A nanobody against a DUF302 protein from Acidithiobacillus

The surface we are looking at belongs to a DUF302 domain-containing protein from Acidithiobacillus. The nanobody covers a strand rich in aromatic side chains, the loop that follows it, and one face of a nearby helix.

Here is the target: MDNSLLAGLFHWYSPYDVAQTARQLEDALKVQGFTIFTHFDHSRAAQEVGYQMLPTEVLVFGNPKGGTPLMLAAPTLAIDLPSKILIRQDKNLTVEVFFNRRALK

And here is the starting nanobody: QVQLVETGGGLVQPGGSLKLSCAASGSLSNLLDAGWYRQAPGKQRELVATMAGDGYTKSEDSVKGRFTISRDNAKNTVYLQMNSLKPEDTAVYYCNAVLLGGDIEQYWGQGTQVTVSS

Backbone model:
């Protein structure tokens, strides 16, 4: 995936595995005053229906102080909030983190 | 708005060492991730080393054992210590920082050239 074609999508790499990366991000978000609304474990969900999936988790988080002004300016943005972080392992065992900044503009 | 400025690049002989610095114009206390990337002519930018906010690091296989990422929070600076340099390490090196403040923001420096040649 070419980062130059995904303006507004942040992508970086974590030295930790997916589970620990998610915990580290969750803790950092809480320290900064964000709420973690939910956590999806897609690889566990896949296993429950008979598939194998490399570790894939989504954190759903937000703060009304940041989200409310955005929705007042662009009400349909509500479909894209609260914010989400994707943490996934690729086939090279590298752990990737994705955050779509476009939902916050 | 944080600005990142890389320094320390240059020409070095094979087997030599360089230490790159990435000075941030603001605090790195809320760092989620720092990374060093490189881009050789005609190639895509690739990850070299990454560091989580708590200081845990990983260097990619191509540089494992030779390059080490670190930081100095008092100086708001991220480093890349490069040892046992090889001609294939020739590239422009870029610093990346991901910060959590009121939002998640990613910043890039403009790069510093490293040339490994006799």
């Amino acid at each position: 995936m070419d980062n130059s074609l995904l303006a507004g999508l942040f992508h970086w790499y974590s030295p930790y595995d997916v589970a620990q990366t998610a915990r580290q991000l969750e803790d950092a978000l809480k320290v900064q005053g964000f709420t973690i609304f939910t956590h999806f474990d897609h690889s566990r969900a896949a296993q429950e229906v008979g598939y194998q999936m490399l570790p894939t988790e989504v954190l759903v988080f937000g703060n009304p102080k940041g989200g409310t002004p955005l929705m007042l300016a662009a009400p349909t943005l509500a479909i894209d909030l609260p914010s989400k972080i994707l943490i996934r392992q690729d086939k090279n065992l590298t752990v990737e983190v994705f955050f779509n900044r476009r939902a916050l503009k | 708005q944080v600005q990142l400025v890389e320094t320390g690049g240059g020409l070095v002989q094979p087997g030599g060492s360089l230490k790159l610095s990435c000075a941030a114009s603001g605090s790195l206390s809320n760092l989620l991730d720092a990374g060093w990337y490189r881009q050789a002519p005609g190639k895509q930018r690739e990850l070299v080393a990454t560091m989580a906010g708590d200081g845990y690091t990983k260097s990619e296989d191509s540089v494992k054992g030779r390059f080490t990422i670190s930081r100095d929070n008092a100086k708001n600076t991220v480093y890349l210590q490069m040892n046992s340099l090889k001609p294939e390490d020739t590239a422009v090196y870029y610093c990346n920082a991901v910060l959590l403040g009121g939002d998640i923001e990613q910043y890039w420096g403009q790069g510093t050239q490293v040339t490994v040649s006799s």

Residues are numbered sequentially along each chain, without an antibody numbering scheme. All structures are models, and it is computation, not experiment, that decides whether a mutation helps, hurts or makes no difference to binding. Each step mutates one nanobody residue in the best design so far, which we call the reference.

Step 1. We begin with L100N in CDR3, where the leucine rests against the target's A28, L29, Q32 and F34. The variant ranks far lower, and the model cannot place it with confidence. A polar amide is probably a poor substitute for leucine on this largely hydrophobic patch.

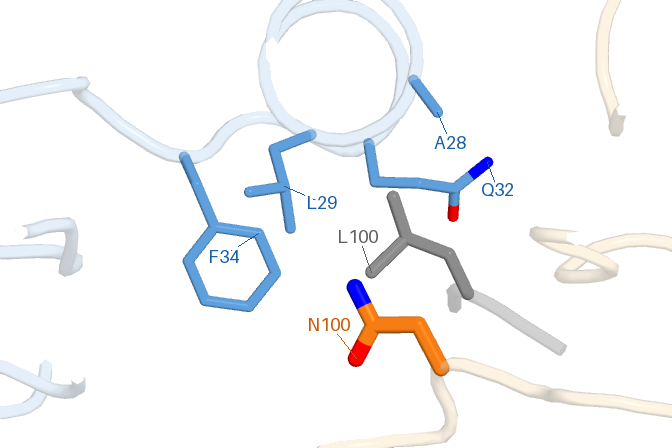
L100N beside target A28, L29, Q32 and F34, with the old side chain in gray, the new one in orange and target residues in blue. Here and below, any dashes link polar atoms that lie close in one sampled model; only those that persist from model to model count as bonds in the text.

Step 2. E105R reverses the charge of a CDR3 glutamate that forms a salt bridge with the target's R101. The ranking falls steeply, and no reliable pose emerges. Setting one arginine beside another may introduce repulsion.

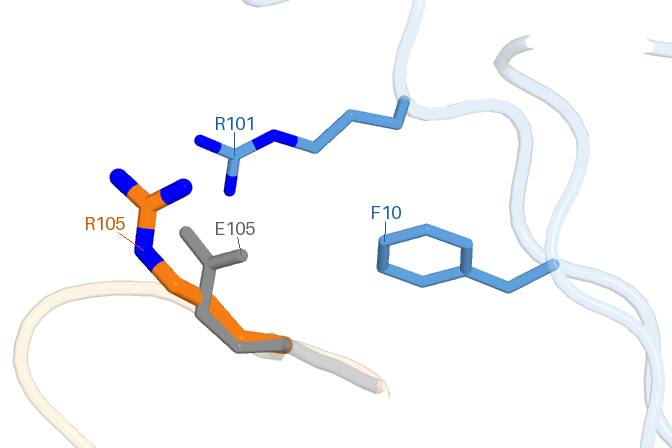
E105R near target F10 and R101, with the variant laid onto the earlier pose.

Step 3. I104P changes a CDR3 isoleucine nestled among the target's F10, W12, I85 and F99. This design ranks far below the reference, with its placement uncertain. Proline likely fills that hydrophobic space poorly, and it also constrains the backbone.

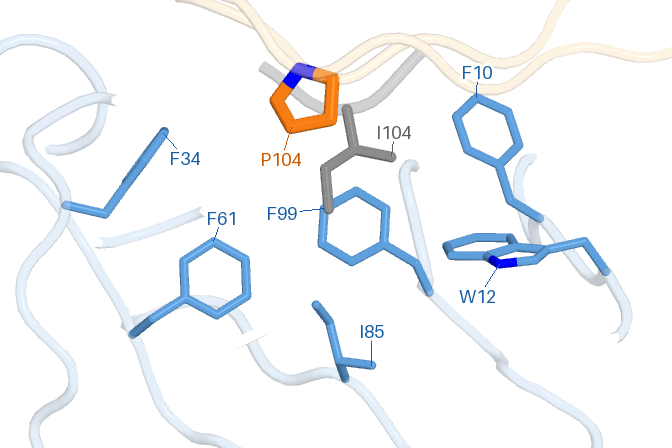
I104P among target F10, W12, F34, F61, I85 and F99, with the variant laid onto the earlier pose.

Step 4. E105G removes the side chain that pairs with target R101. The result ranks much lower and has no dependable pose. The salt bridge is necessarily gone, but the cost may instead come from glycine making CDR3 too flexible.

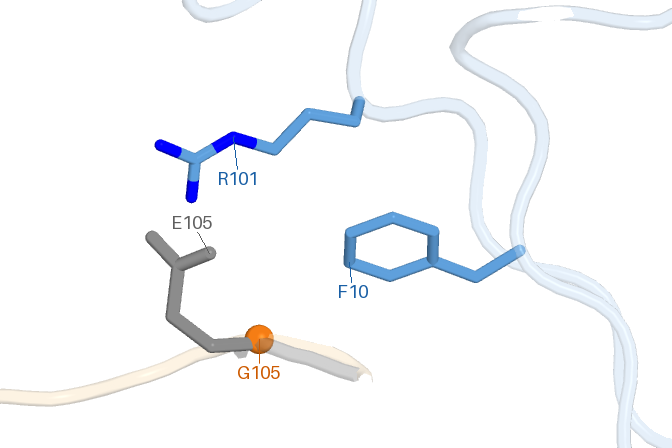
E105G near target F10 and R101, with the variant laid onto the earlier pose.

Step 5. In D103G, the CDR3 aspartate being replaced only grazes the target's F99. The variant ranks far lower and cannot be positioned confidently. So faint a contact does not explain the drop; perhaps the aspartate supports the loop's shape, or its charge suits the basic residues nearby.

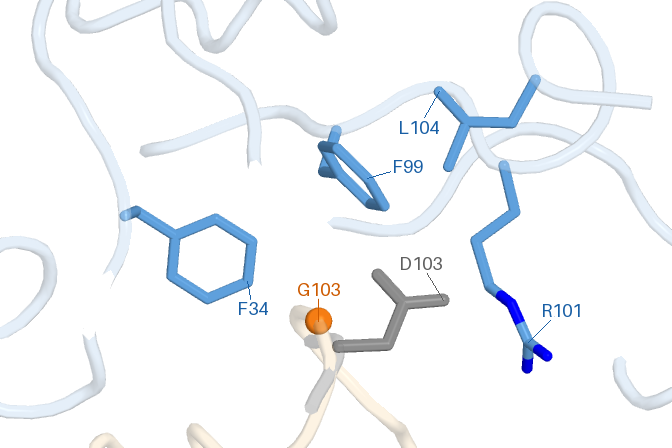
D103G with target F34, F99, R101 and L104.

Step 6. I104R puts a long, charged side chain where isoleucine meets target F10, W12, I85 and F99. Down goes the ranking, by a wide margin, and the pose is unresolved. Burying a charge among those nonpolar residues is probably costly.

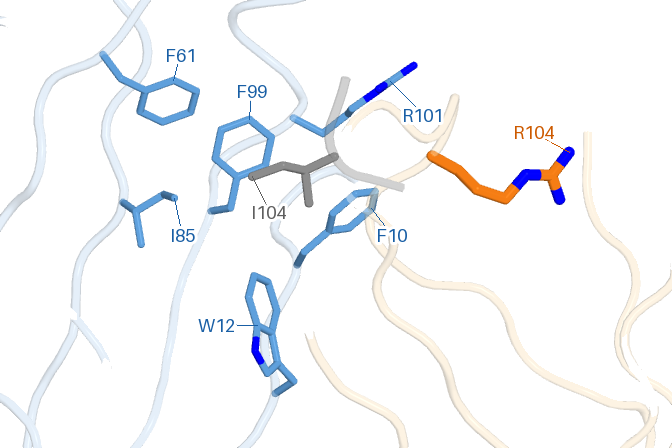
I104R among target F10, W12, F61, I85, F99 and R101, with the variant laid onto the earlier pose.

Step 7. Now to CDR2 and D54M. The aspartate hydrogen-bonds to the target's Y16 and Q24 and lies against the Y16 side chain. Methionine ranks far lower, without a trustworthy pose. It presumably cannot supply the polar interactions of a short carboxylate.

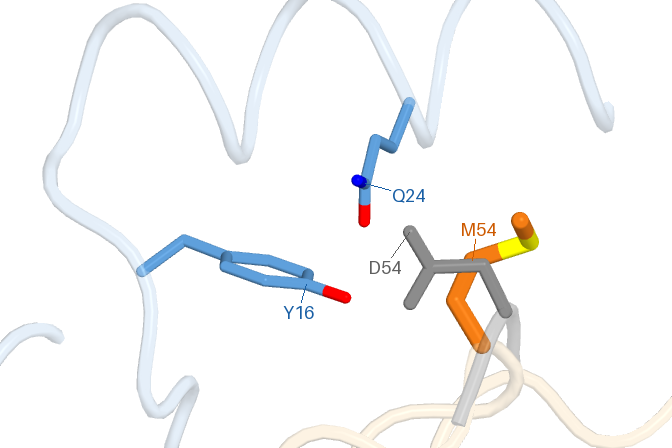
D54M beside target Y16 and Q24.

Step 8. G102D adds a side chain to a CDR3 glycine that just brushes target F34. This one ranks higher and becomes the reference. The aspartate makes the same faint contact, so the contacts leave the gain unexplained. One possibility is that replacing glycine steadies the loop.

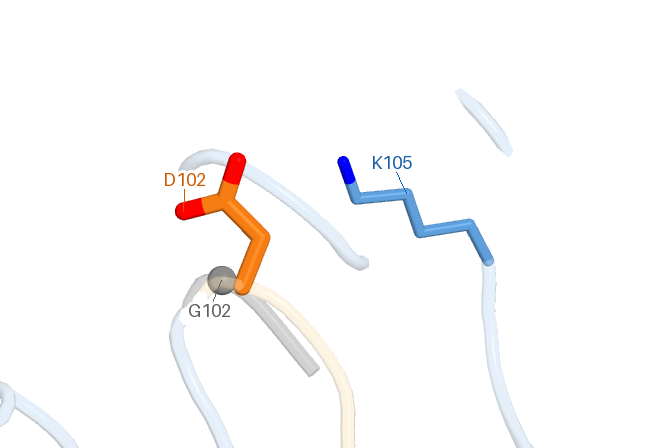
G102D with target K105.

Step 9. I104W offers a large aromatic ring in place of the isoleucine contacting target F10, W12, I85 and F99. It ranks far lower than our reference. The tryptophan keeps W12, I85 and F99, reaches L29 and makes a backbone hydrogen bond to R101, but both it and the nanobody's Q106 lose their packing against F10. The ring seems too bulky to fit without disturbing its neighbors.

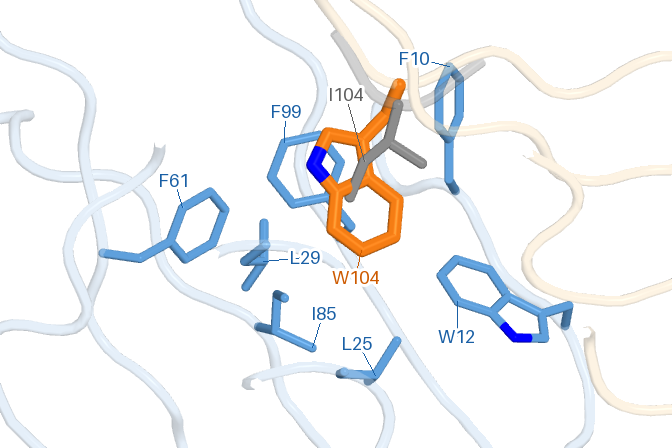
I104W among target F10, W12, L25, L29, F61, I85 and F99.

Step 10. D54N keeps the shape but removes the charge of the aspartate bonded to target Y16 and Q24. The design lands far lower. Asparagine makes neither hydrogen bond and only skims P15 and Y16. Polarity alone appears insufficient; this site seems to want the carboxylate itself.

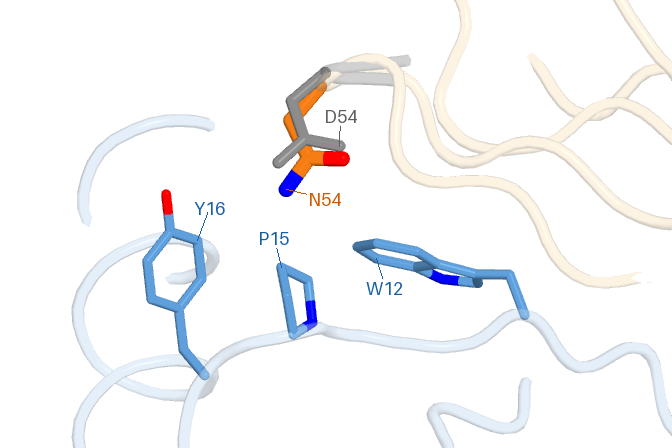
D54N near target W12, P15 and Y16, with the old binder laid onto the new pose.

Step 11. V98F enlarges a CDR3 valine that sits against the target's W12. The variant ranks lower. Phenylalanine contacts both H11 and W12, and the nanobody's L32 now reaches W12, but its Q106 loses a hydrogen bond to the H11 backbone. The extra packing apparently does not repay that disturbance along the strand.

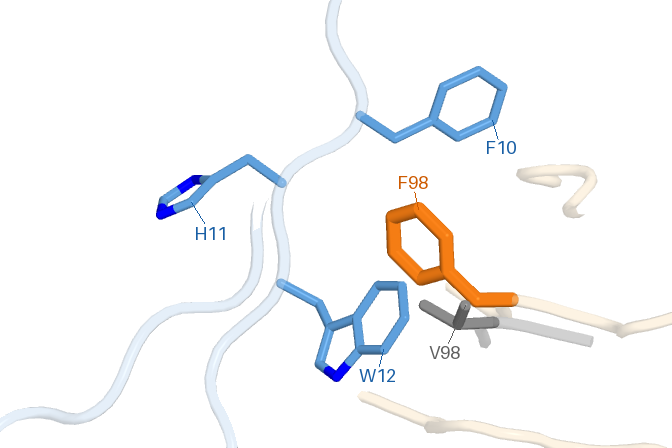
V98F beside target F10, H11 and W12.

Step 12. T50I changes a CDR2 threonine that hydrogen-bonds to the backbone of target Y13 and touches P15. The ranking is essentially unchanged, and we keep threonine. Isoleucine gives up the hydrogen bond but lies against Y13, S14 and P15, so broader packing may offset the loss.

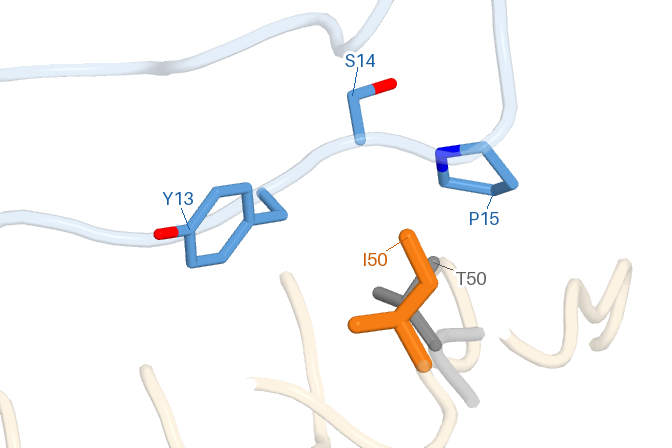
T50I beside target Y13, S14 and P15.

Step 13. D102V swaps the CDR3 aspartate, in marginal contact with target F34, for valine. The two rank about level, so aspartate stays. Valine's contact with F34 is just as slight. This suggests that the earlier gain owes more to leaving glycine behind than to adding a negative charge.

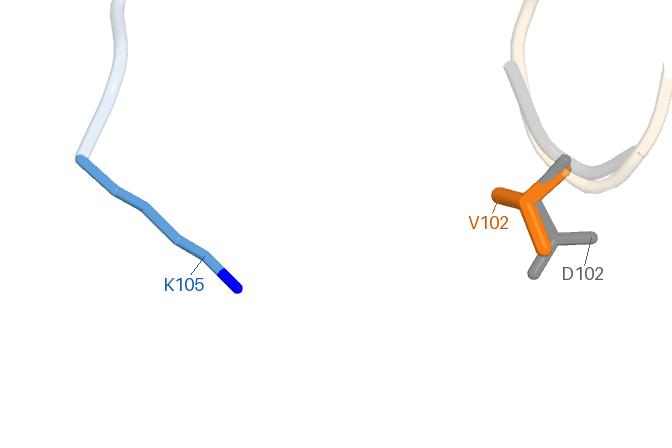
D102V with target K105.

Step 14. With D54W, an indole replaces the CDR2 carboxylate that bonds to target Y16 and Q24. It ranks far lower, and the model settles on no convincing pose. As with methionine and asparagine, the missing carboxylate is the likely cause, here perhaps compounded by bulk.

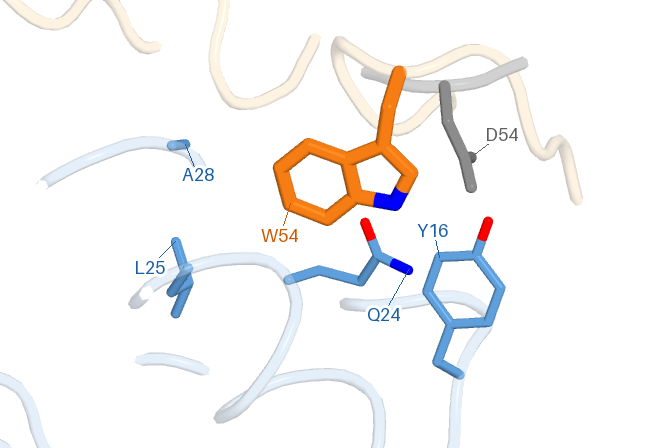
D54W near target Y16, Q24, L25 and A28.

Step 15. Y56G strips away a CDR2 tyrosine that lies against the target's P15 and Y16. The variant ranks higher, and we carry it forward. The glycine backbone hydrogen-bonds to Y16, while the nanobody's L32, in CDR1, gains packing on W12 and a backbone hydrogen bond to Q24. Removing the ring may let both loops settle more snugly.

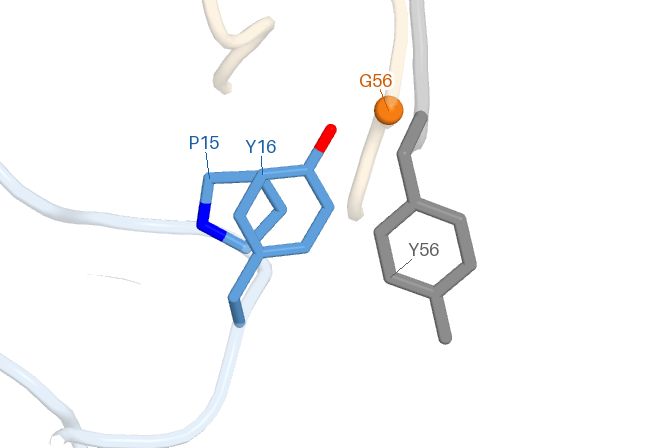
Y56G beside target P15 and Y16.

Step 16. E105A shortens the CDR3 glutamate, which by now forms salt bridges with both R101 and K105 of the target. It ranks about the same, and we retain glutamate. Alanine only brushes F10 and R101, so the bridges look dispensable in this design. Arginine and glycine may therefore have suffered from repulsion and flexibility, although they were tested in the starting sequence.

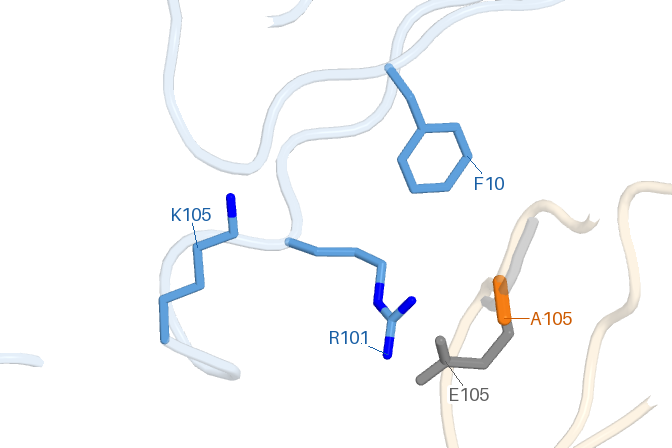
E105A near target F10, R101 and K105.

Step 17. D33N neutralizes a CDR1 aspartate lying against the target's W12. The design ranks higher and takes over as the reference. Asparagine keeps that contact and adds a hydrogen bond to the Y13 backbone, although the nanobody's L32 leaves W12 and its I104 leaves F10. An amide can donate a hydrogen bond where a carboxylate cannot, and is probably easier to bury beside tryptophan.

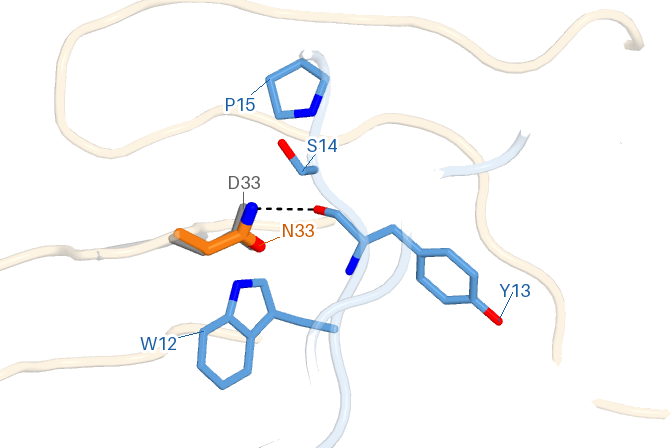
D33N beside target W12, Y13, S14 and P15.

Step 18. G56S adds a small side chain to the CDR2 glycine whose backbone bonds to target Y16. Serine ranks lower, so glycine stays. The serine hydrogen-bonds to Y16 and rests against it, but the nanobody's L32 loses its backbone bond to Q24. Both serine and tyrosine go without that bond, which suggests that a side chain here impedes the fit of CDR1.

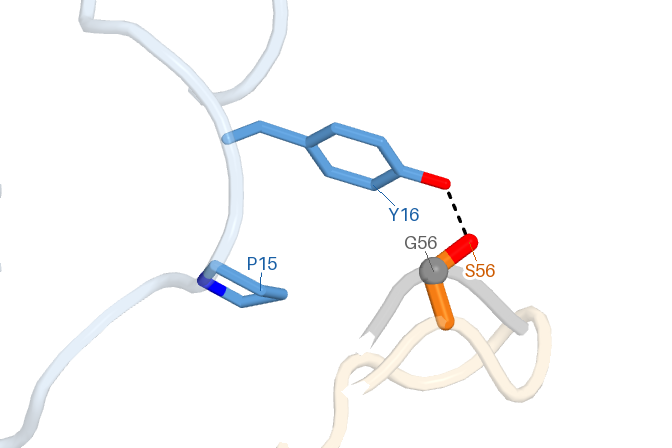
G56S beside target P15 and Y16.

The best design overall is the one from step 17, carrying G102D, Y56G and D33N. It ranks far higher than the start, and its predicted interface is confident.

Its sequence is: QVQLVETGGGLVQPGGSLKLSCAASGSLSNLLNAGWYRQAPGKQRELVATMAGDGGTKSEDSVKGRFTISRDNAKNTVYLQMNSLKPEDTAVYYCNAVLLGDDIEQYWGQGTQVTVSS

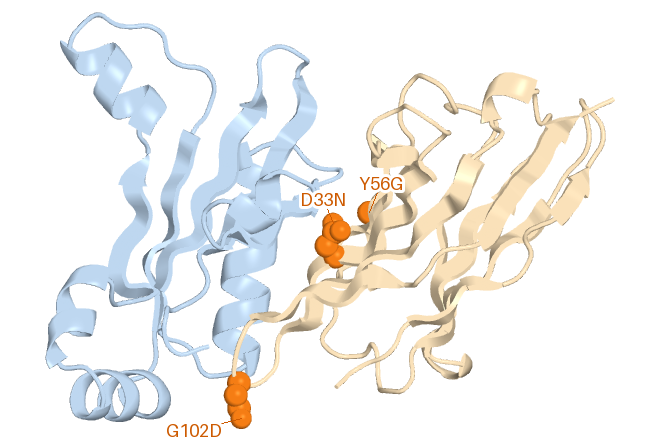
The whole final complex, with the target in pale blue, the nanobody in pale orange and side chains that differ from the start as orange spheres.

So what does this target want from a binder? The predictions favor moderately sized hydrophobic side chains in CDR3: L100 against the target helix at A28, L29 and Q32, I104 against target W12 and F99, and V98 against W12. They disfavor asparagine at 100, proline, arginine or tryptophan at 104, and phenylalanine at 98.

Along the target's strand and loop, they favor precise polar contacts. The nanobody's N33 bonds to the backbone of target Y13, as does T50, though isoleucine does about as well at 50. By target Y16, the preference is for aspartate at 54, where every replacement tried ranks far lower, and glycine at 56, which accompanies a backbone bond from the nanobody's L32 to target Q24. Framework Y37 and L47 on target Y13, A52 and K58 on P15, and Q106 on F10 and H11 also contribute contacts, but are untested.

Elsewhere in CDR3, the predictions favor keeping D103, which pairs with target K105 in the final model, and they accept aspartate or valine at 102 and glutamate or alanine at 105. They argue against glycine at any of these three positions, and against arginine at 105, next to the target's R101.